A phenylalanine on a helix marks the centre of this site on a DUF3630 domain-containing protein from Campylobacterota. The binder is an antibody Fv, numbered sequentially along each chain. All structures and binding effects here are model predictions, and experiments might show something different.

Target sequence: MSLLIPVDSNRRHEALLTTLDATEYWAFIELNEGQIENCTFYKEKDDINAFIETLIVQNDQEYVWQFQQEDISVLVAPTQRSIDEIVEAFLFSELHELK

Starting design: VH: EVQLVQSGAEVKKPGESLKISCKGSGYIFTILLLGWVRQMPGKGLEWMGIILPASGSTRYSPSFQGQVTISADKSISTAYLQWSSLKASDTAMYYCARVEQIEPGMLVLDYWGQGTLVTVSS VL: QSVLTQPPSVSGAPGQRVTISCTGSSSYIGEGGYVHWYQQLPGTAPKLLIYGNNNRASGVPDRFSGSKSGTSASLAITGLQSEDEADYYCQSKEYGTSGLVFGGGTKLTVL

Predicted starting complex, target first:
């Protein structure tokens, strides 16, 4: 299971979710057995050579058409900002689909 | 085969503590959520809360926040529901259930324990 | 007041069709919401019947079906049998939270 999170830092415990336009790094998260197995940072989205299942965005106003063209599901994290908060919210089904 | 086996019935007095258990087998215990449901005598099902056994993180229904403690010991595939001071109003059947996120936004209770009857009376 | 409203009871004769409704606000049953159904036979634990509005759980006969329209969900039971006499609960989740909720339950009597 994989999540893609646009963030402002390349350090897992400092990185905070940004809007797509404000992305500094792409955090690529691999989950296994209810835990983060890998957290990898990329400067460019196109440098990710793995399957991306879900994109996390900050709000419902994000323009996500190009991700939807790649069959990437999009979830909104309305209050969660850190990687660990977002992953926990994902696992508890606290994120919602983009409207 | 997936099984959730709960600890046996309890008869307690008000003010006593209690910890009941739910042991999972037939699946990887840490991969899914586990929830607790109360059913008071003659009443419907009430959601109490869930735990993610991998991390120990919990979410409580507002009605039960601060009233009970949900915990797990993943080394023995067991979840717990605990009271520090029982009240007569805690008399109920308590179920554990495996909670699966089939898709984002979909939480379902797909396997249930047999229930633990807790009776609190003087 | 229950967030999900079910009729307290329904009844039918063997072979008939009955439906059990579950209504709530759009934050539970609206677009993108999922409703699940559980059967609780007398003296037993609940078991999953229907998940994701209209999918039958493994081993559930096809005479049980679910549907959702607007802010209302329905469980239909056709070819009613005496062993269907039980309590039936709908369950949903508040959109964007892990806050699960059950309906008040419906007692089905087979006459």
């Amino acid at each position: 299971m994989s999540l893609l999170i646009p963030v402002d830092s390349n350090r897992r415990h400092e990185a905070l979710l940004t809007t797509l336009d404000a992305t500094e790094y792409w955090a690529f998260i691999e989950l296994n057995e209810g835990q983060i197995e890998n957290c990898t940072f990329y400067k460019e989205k196109d440098d990710i050579n793995a399957f991306i299942e879900t994109l996390i965005v900050q709000n419902d106003q994000e323009y996500v058409w190009q991700f939807q063209q790649e069959d990437i599901s999009v979830l909104v994290a309305p209050t969660q900002r850190s990687i660990d908060e977002i992953v926990e919210a994902f696992l508890f089904s606290e994120l919602h689909e983009l409207k | 085969e997936v099984q959730l086996v709960q600890s046996g019935a309890e008869v307690k007095k008000p003010g006593e503590s209690l910890k009941i258990s739910c042991k999972g087998s037939g699946y990887i215990f840490t991969i899914l959520l586990l929830g607790w449901v109360r059913q008071m005598p003659g009443k419907g099902l009430e959601w109490m809360g869930i735990i993610l056994p991998a991390s120990g993180s919990t979410r409580y229904s507002p009605s039960f926040q601060g009233q009970v403690t949900i915990s797990a010991d993943k080394s023995i595939s067991t979840a717990y529901l605990q009271w520090s001071s029982l009240k007569a109003s805690d008399t109920a059947m308590y179920y554990c259930a495996r909670v699966e996120q089939i898709e984002p936004g979909m939480l379902v209770l797909d396997y249930w324990g047999q229930g633990t009857l807790v009776t609190v009376s003087s | 007041q229950s967030v999900l409203t079910q009729p307290p009871s329904v009844s039918g004769a063997p072979g008939q069709r009955v439906t059990i409704s579950c209504t709530g606000s759009s934050s539970y049953i609206g677009e993108g919401g999922y409703v699940h159904w559980y059967q609780q036979l007398p003296g037993t634990a609940p078991k999953l019947l229907i998940y994701g509005n209209n999918n039958r759980a493994s081993g559930v006969p096809d005479r049980f079906s679910g549907s959702k329209s607007g802010t209302s969900a329905s469980l239909a039971i056709t070819g009613l049998q005496s062993e269907d006499e039980a309590d039936y609960y709908c369950q949903s989740k508040e959109y964007g939270t892990s806050g699960l909720v059950f309906g008040g339950g419906t007692k089905l009597t087979v006459l």

At the start, target Phe92 lies among heavy-chain Leu33, Ile50, Leu52, Ser57 and Arg59 and light-chain Ser98. Each mutant is made from, and compared with, the incumbent, meaning the best design so far.

Problem: What follows from changing heavy-chain glutamine 101 to methionine, in CDR-H3?

Solution: The mutation is predicted to be tolerated, and the incumbent stays. Glutamine hydrogen-bonds to target Ser93 and the backbone of target Phe90. Methionine only packs against these residues, which may compensate for the lost bonds.

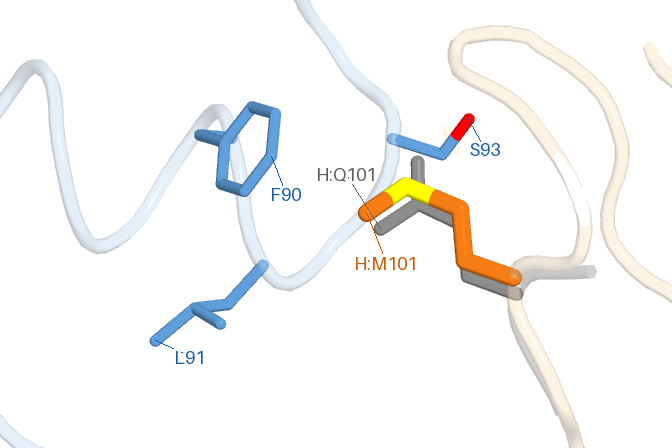
Heavy-chain glutamine 101 to methionine near target Phe90, Leu91 and Ser93, with the old side chain gray, the new orange and the target blue. Throughout, dashed lines are the polar contacts of just the one model drawn; only those that persist from model to model count as bonds in the text.

Problem: How does heavy-chain alanine 54 to glutamine fare in CDR-H2?

Solution: The predicted effect is neutral, so alanine remains. Glutamine keeps the packing against target Gly34 and Gln35 and adds a hydrogen bond to the latter, perhaps merely replacing a bond to water.

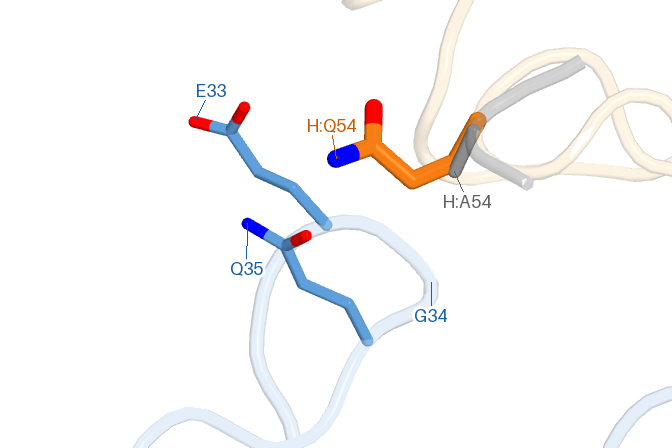
Heavy-chain alanine 54 to glutamine, with target Glu33, Gly34 and Gln35.

Problem: What about heavy-chain arginine 59 to tyrosine with heavy-chain methionine 106 to tyrosine?

Solution: The pair is expected to reduce affinity sharply. The arginine forms salt bridges with target Glu88 and Glu94, while the methionine only grazes target Ser93. The mutant cannot be placed reliably. Lost charge pairing is a plausible cause, though neither mutation is tested alone.

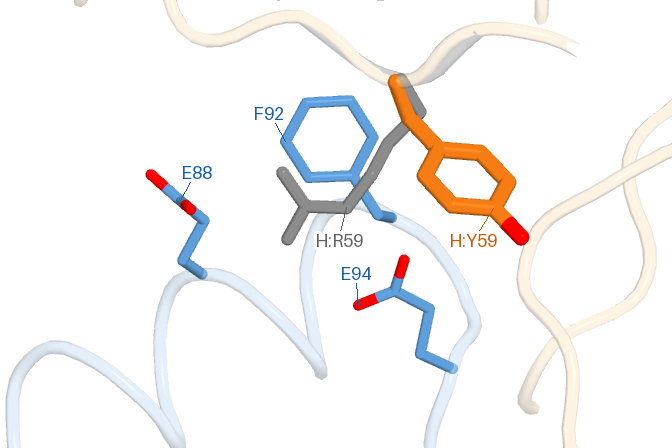
Heavy-chain arginine 59 to tyrosine, overlaid on the incumbent's pose, with target Glu88, Phe92 and Glu94.

Problem: What does heavy-chain serine 57 to tryptophan do in CDR-H2?

Solution: It is predicted to be severely damaging. Serine hydrogen-bonds to target Glu88 and rests against target Phe92. With tryptophan no dependable binding arrangement emerges, suggesting that its large, rigid ring does not fit.

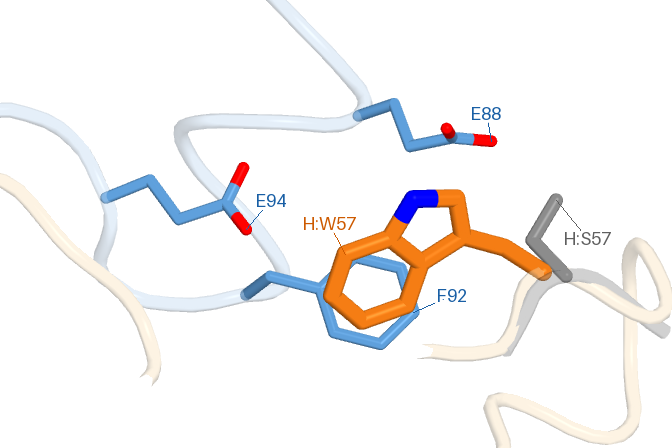
Heavy-chain serine 57 to tryptophan, overlaid on the incumbent's pose, with target Glu88, Phe92 and Glu94.

Problem: How do heavy-chain threonine 30 to alanine and light-chain serine 98 to glycine perform together?

Solution: The mutant is inferior by the score. Glycine gives up serine's packing against target Phe92 and Glu94 and its hydrogen bond to that glutamate. Alanine loses threonine's faint contact with target Glu33 and Gly34, and heavy-chain Ala54 leaves target Gln35. Either mutation could be responsible.

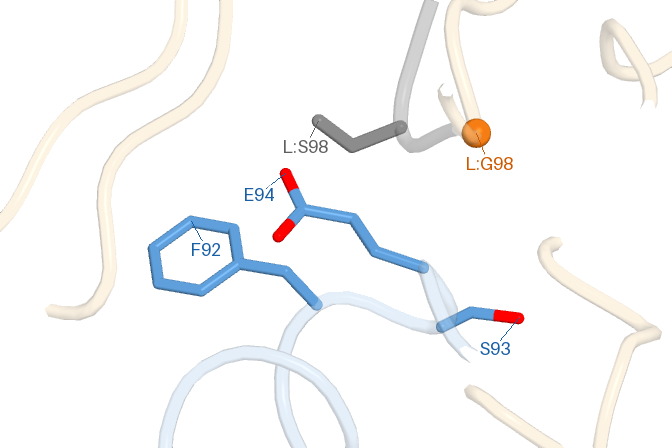
Light-chain serine 98 to glycine, with target Phe92, Ser93 and Glu94.

Problem: What comes of heavy-chain glutamine 101 to leucine plus light-chain tyrosine 95 to valine?

Solution: The pair is predicted to be tolerated but is not kept. Leucine loses glutamine's hydrogen bonds. The tyrosine packs against target His96 and bonds to the backbone of target Glu97, whereas valine just brushes the histidine. These bonds appear dispensable.

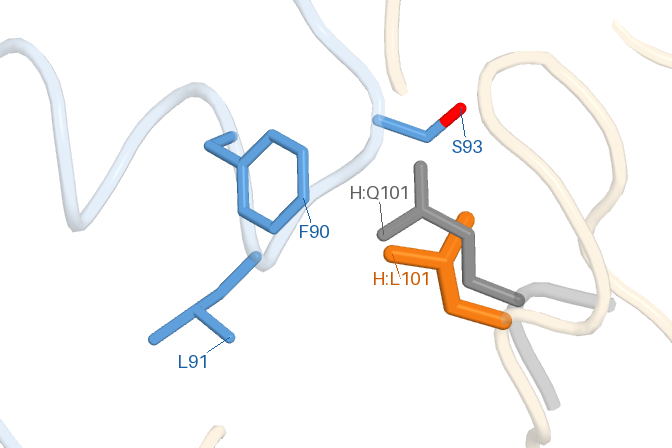
Heavy-chain glutamine 101 to leucine, with target Phe90, Leu91 and Ser93.

Problem: And heavy-chain glutamine 101 to phenylalanine with heavy-chain leucine 107 to isoleucine?

Solution: The predicted effect is negative. Phenylalanine meets target Met1 instead of target Phe90 and Ser93. Isoleucine still lies against that serine, but light-chain Lys93 no longer packs there. The ring, the altered branching or both may disturb the fit.

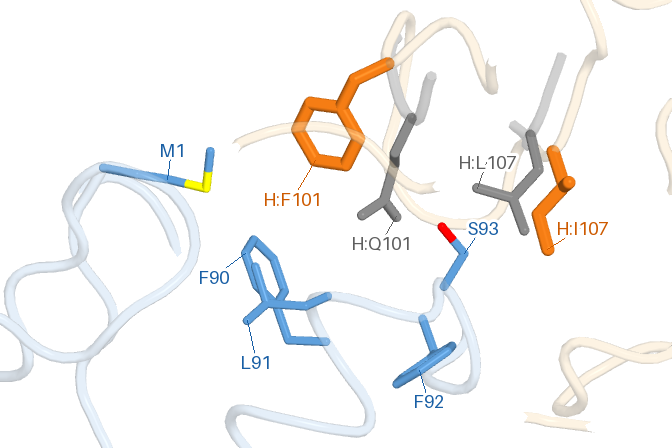
Heavy-chain glutamine 101 to phenylalanine and leucine 107 to isoleucine, with target Met1 and Phe90 through Ser93.

Problem: What is the effect of heavy-chain leucine 107 to glutamate?

Solution: It is expected to reduce affinity. Glutamate keeps the packing against target Ser93 and adds a hydrogen bond. However, heavy-chain Gly105 loses its backbone bond to that serine, and heavy-chain Gln101 loses its packing there and its bond to target Phe90. A charge here seems to unsettle the loop.

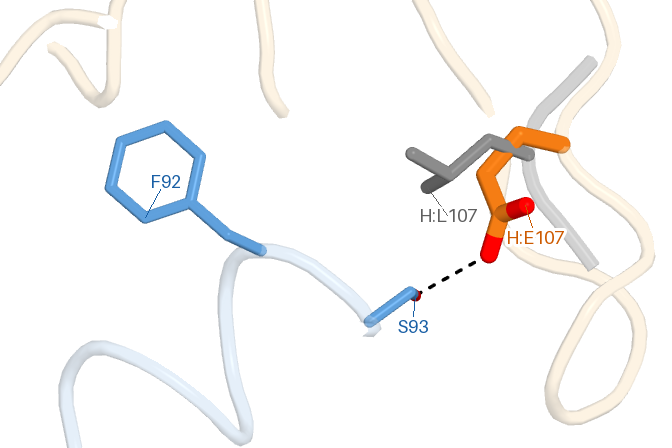
Heavy-chain leucine 107 to glutamate, with target Phe92 and Ser93.

Problem: How does heavy-chain serine 57 to arginine compare?

Solution: It is about level by the score, so serine stays. Arginine replaces the hydrogen bond to target Glu88 with a salt bridge and still touches target Phe92. Flexibility may let it fit where tryptophan apparently cannot.

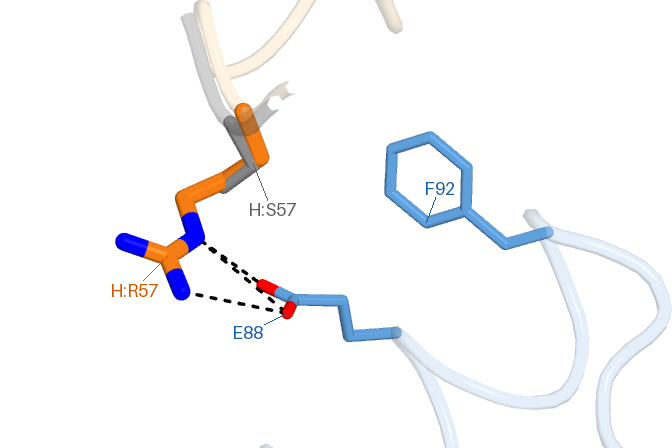
Heavy-chain serine 57 to arginine, with target Glu88 and Phe92.

Problem: In CDR-L3, what do light-chain lysine 93 to histidine and glycine 96 to serine do?

Solution: Together they are predicted to be damaging. Histidine preserves lysine's packing and hydrogen bond at target Ser93, while the new serine loses glycine's slight contact with target Glu94 and His96. Light-chain Tyr95 trades its bond to target Glu97 for packing against target Glu94 and Leu95. These shifts give no clear explanation.

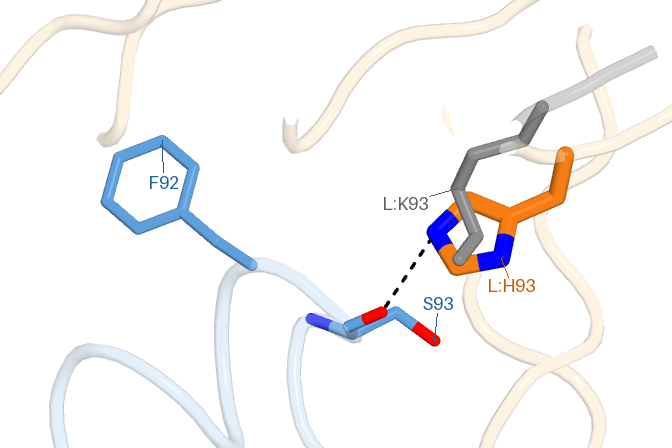
Light-chain lysine 93 to histidine, with target Phe92 and Ser93.

Problem: What about heavy-chain isoleucine 31 to leucine, in CDR-H1?

Solution: Predicted affinity is essentially unchanged, and the incumbent stands. Packing against target Glu33 fades, while heavy-chain Thr30 gains a hydrogen bond to it, possibly an even exchange.

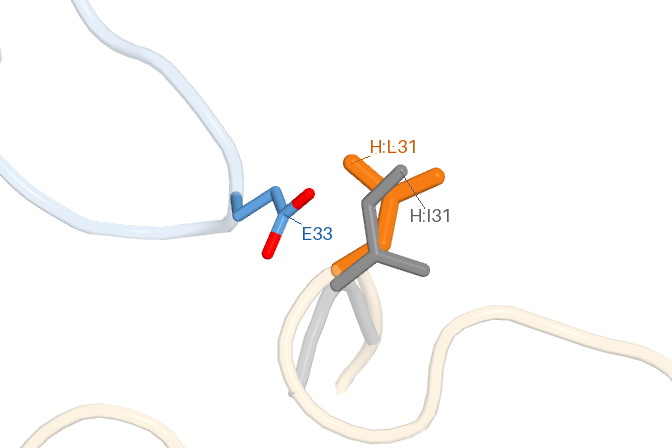
Heavy-chain isoleucine 31 to leucine, with target Glu33.

Problem: How do heavy-chain leucine 52 to serine and serine 57 to tyrosine fare?

Solution: This mutant is inferior by the score. The new serine retains target Phe92 but loses target Leu91. Tyrosine packs against target Glu88 and Phe92 without the former hydrogen bond. Either loss may outweigh a bond gained between heavy-chain Thr30 and target Glu33.

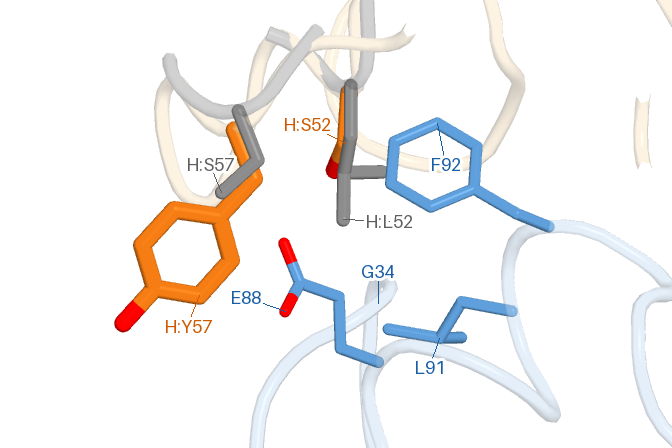
Heavy-chain leucine 52 to serine and serine 57 to tyrosine, with target Gly34, Glu88, Leu91 and Phe92.

Problem: What follows from heavy-chain isoleucine 31 to alanine?

Solution: It is expected to enhance affinity, and the mutant becomes the incumbent. Both side chains pack against target Glu33, so the contacts do not explain the gain. Less hydrophobic bulk beside a carboxylate may help.

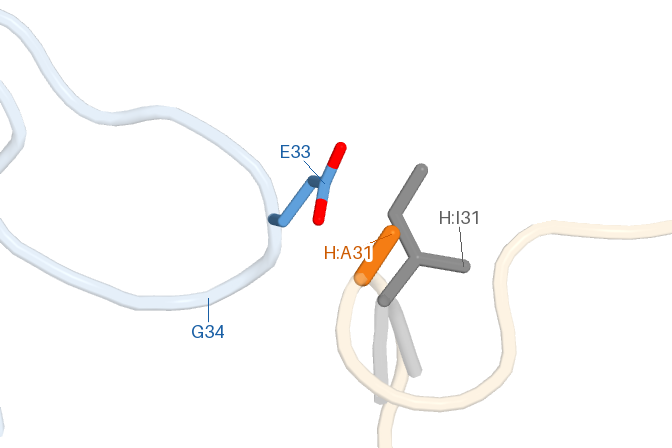
Heavy-chain isoleucine 31 to alanine, with target Glu33 and Gly34.

Problem: What does the neighbouring mutation, heavy-chain leucine 32 to tyrosine, do?

Solution: Its predicted effect is neutral, and leucine stays. Neither side chain makes lasting contact with the target.

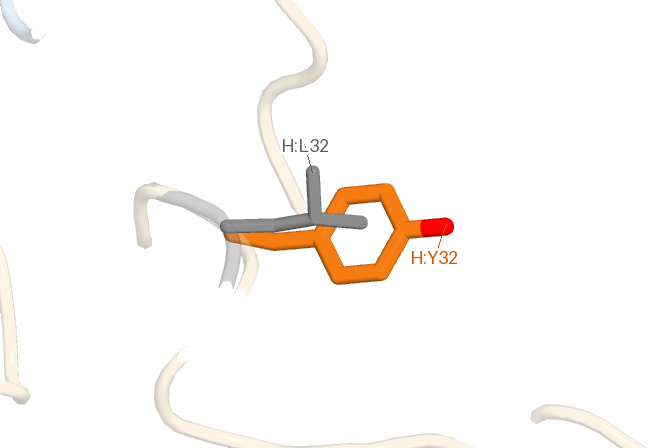
Heavy-chain leucine 32 to tyrosine, with no target residue near enough to draw.

Problem: How does heavy-chain glutamate 103 to arginine perform in CDR-H3?

Solution: It is predicted to be advantageous and joins heavy-chain Ala31 in the incumbent. Glutamate has no stable partner, whereas arginine forms a salt bridge with target Glu97. Reversing the charge probably suits this acidic patch.

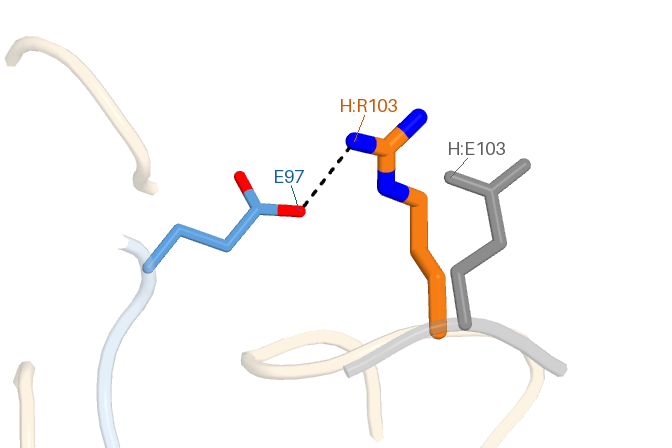
Heavy-chain glutamate 103 to arginine, with target Glu97.

Problem: What comes of heavy-chain leucine 52 to lysine with heavy-chain arginine 59 to asparagine?

Solution: The predicted effect is strongly negative, and the mutant's placement is uncertain. Lysine puts a charge where leucine covers target Leu91 and Phe92, and asparagine cannot form arginine's salt bridges to target Glu88 and Glu94. Both could contribute.

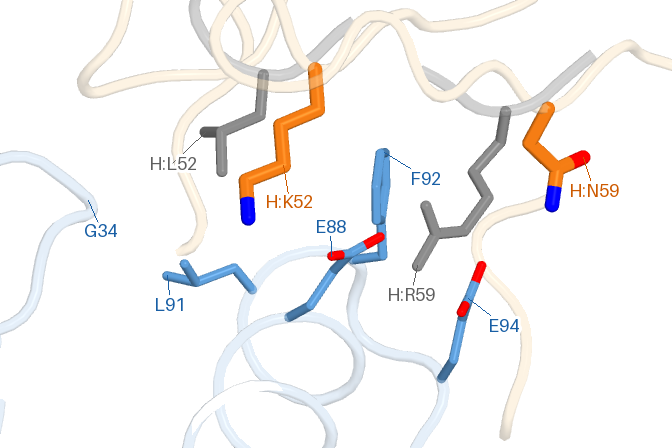
Heavy-chain leucine 52 to lysine and arginine 59 to asparagine, overlaid on the incumbent's pose, with target Glu88, Leu91, Phe92 and Glu94.

Problem: What about heavy-chain leucine 109 to phenylalanine with light-chain tyrosine 95 to valine?

Solution: The mutant is superior by the score, and both mutations are kept. Neither residue at heavy-chain 109 steadily touches the target, and valine only skims target His96, where tyrosine packs. The contacts leave the gain unexplained, and neither mutation can be credited alone.

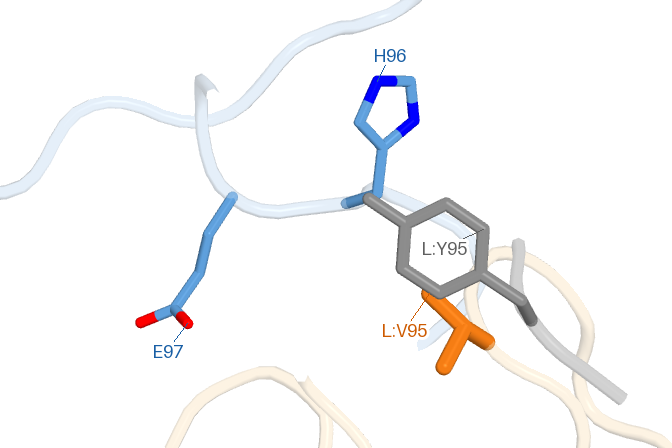
Light-chain tyrosine 95 to valine, with target His96 and Glu97.

The best design overall carries heavy-chain Ala31, Arg103 and Phe109 and light-chain Val95. It is far superior to the start by the score, with a confidently modelled interface.

Final design: VH: EVQLVQSGAEVKKPGESLKISCKGSGYIFTALLLGWVRQMPGKGLEWMGIILPASGSTRYSPSFQGQVTISADKSISTAYLQWSSLKASDTAMYYCARVEQIRPGMLVFDYWGQGTLVTVSS VL: QSVLTQPPSVSGAPGQRVTISCTGSSSYIGEGGYVHWYQQLPGTAPKLLIYGNNNRASGVPDRFSGSKSGTSASLAITGLQSEDEADYYCQSKEVGTSGLVFGGGTKLTVL

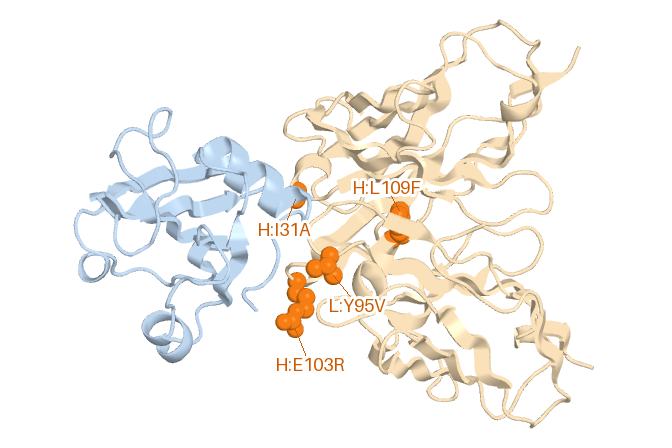
The final complex, with the target pale blue, the binder pale orange and side chains that differ from the start as orange spheres.

The predictions favor a hydrophobic cradle for target Phe92, formed by heavy-chain Leu33, Ile50 and Leu52, with positive charge facing the nearby acids: heavy-chain Arg59 for target Glu88 and Glu94, and heavy-chain Arg103 for target Glu97. They also favor keeping heavy-chain Gly105 and Leu107 and light-chain Lys93 around target Ser93, and the hydroxyl of light-chain Ser98 beside target Glu94.

On the heavy chain, position 31 does best with a small side chain, 57 accepts serine or arginine, and 101 accepts glutamine, methionine or apparently leucine. Heavy-chain Phe109 and light-chain Val95 are supported as a pair. The predictions argue against tryptophan at heavy-chain 57, glutamate at heavy-chain 107 and, on the evidence of paired mutations only, giving up heavy-chain Leu52 or Arg59.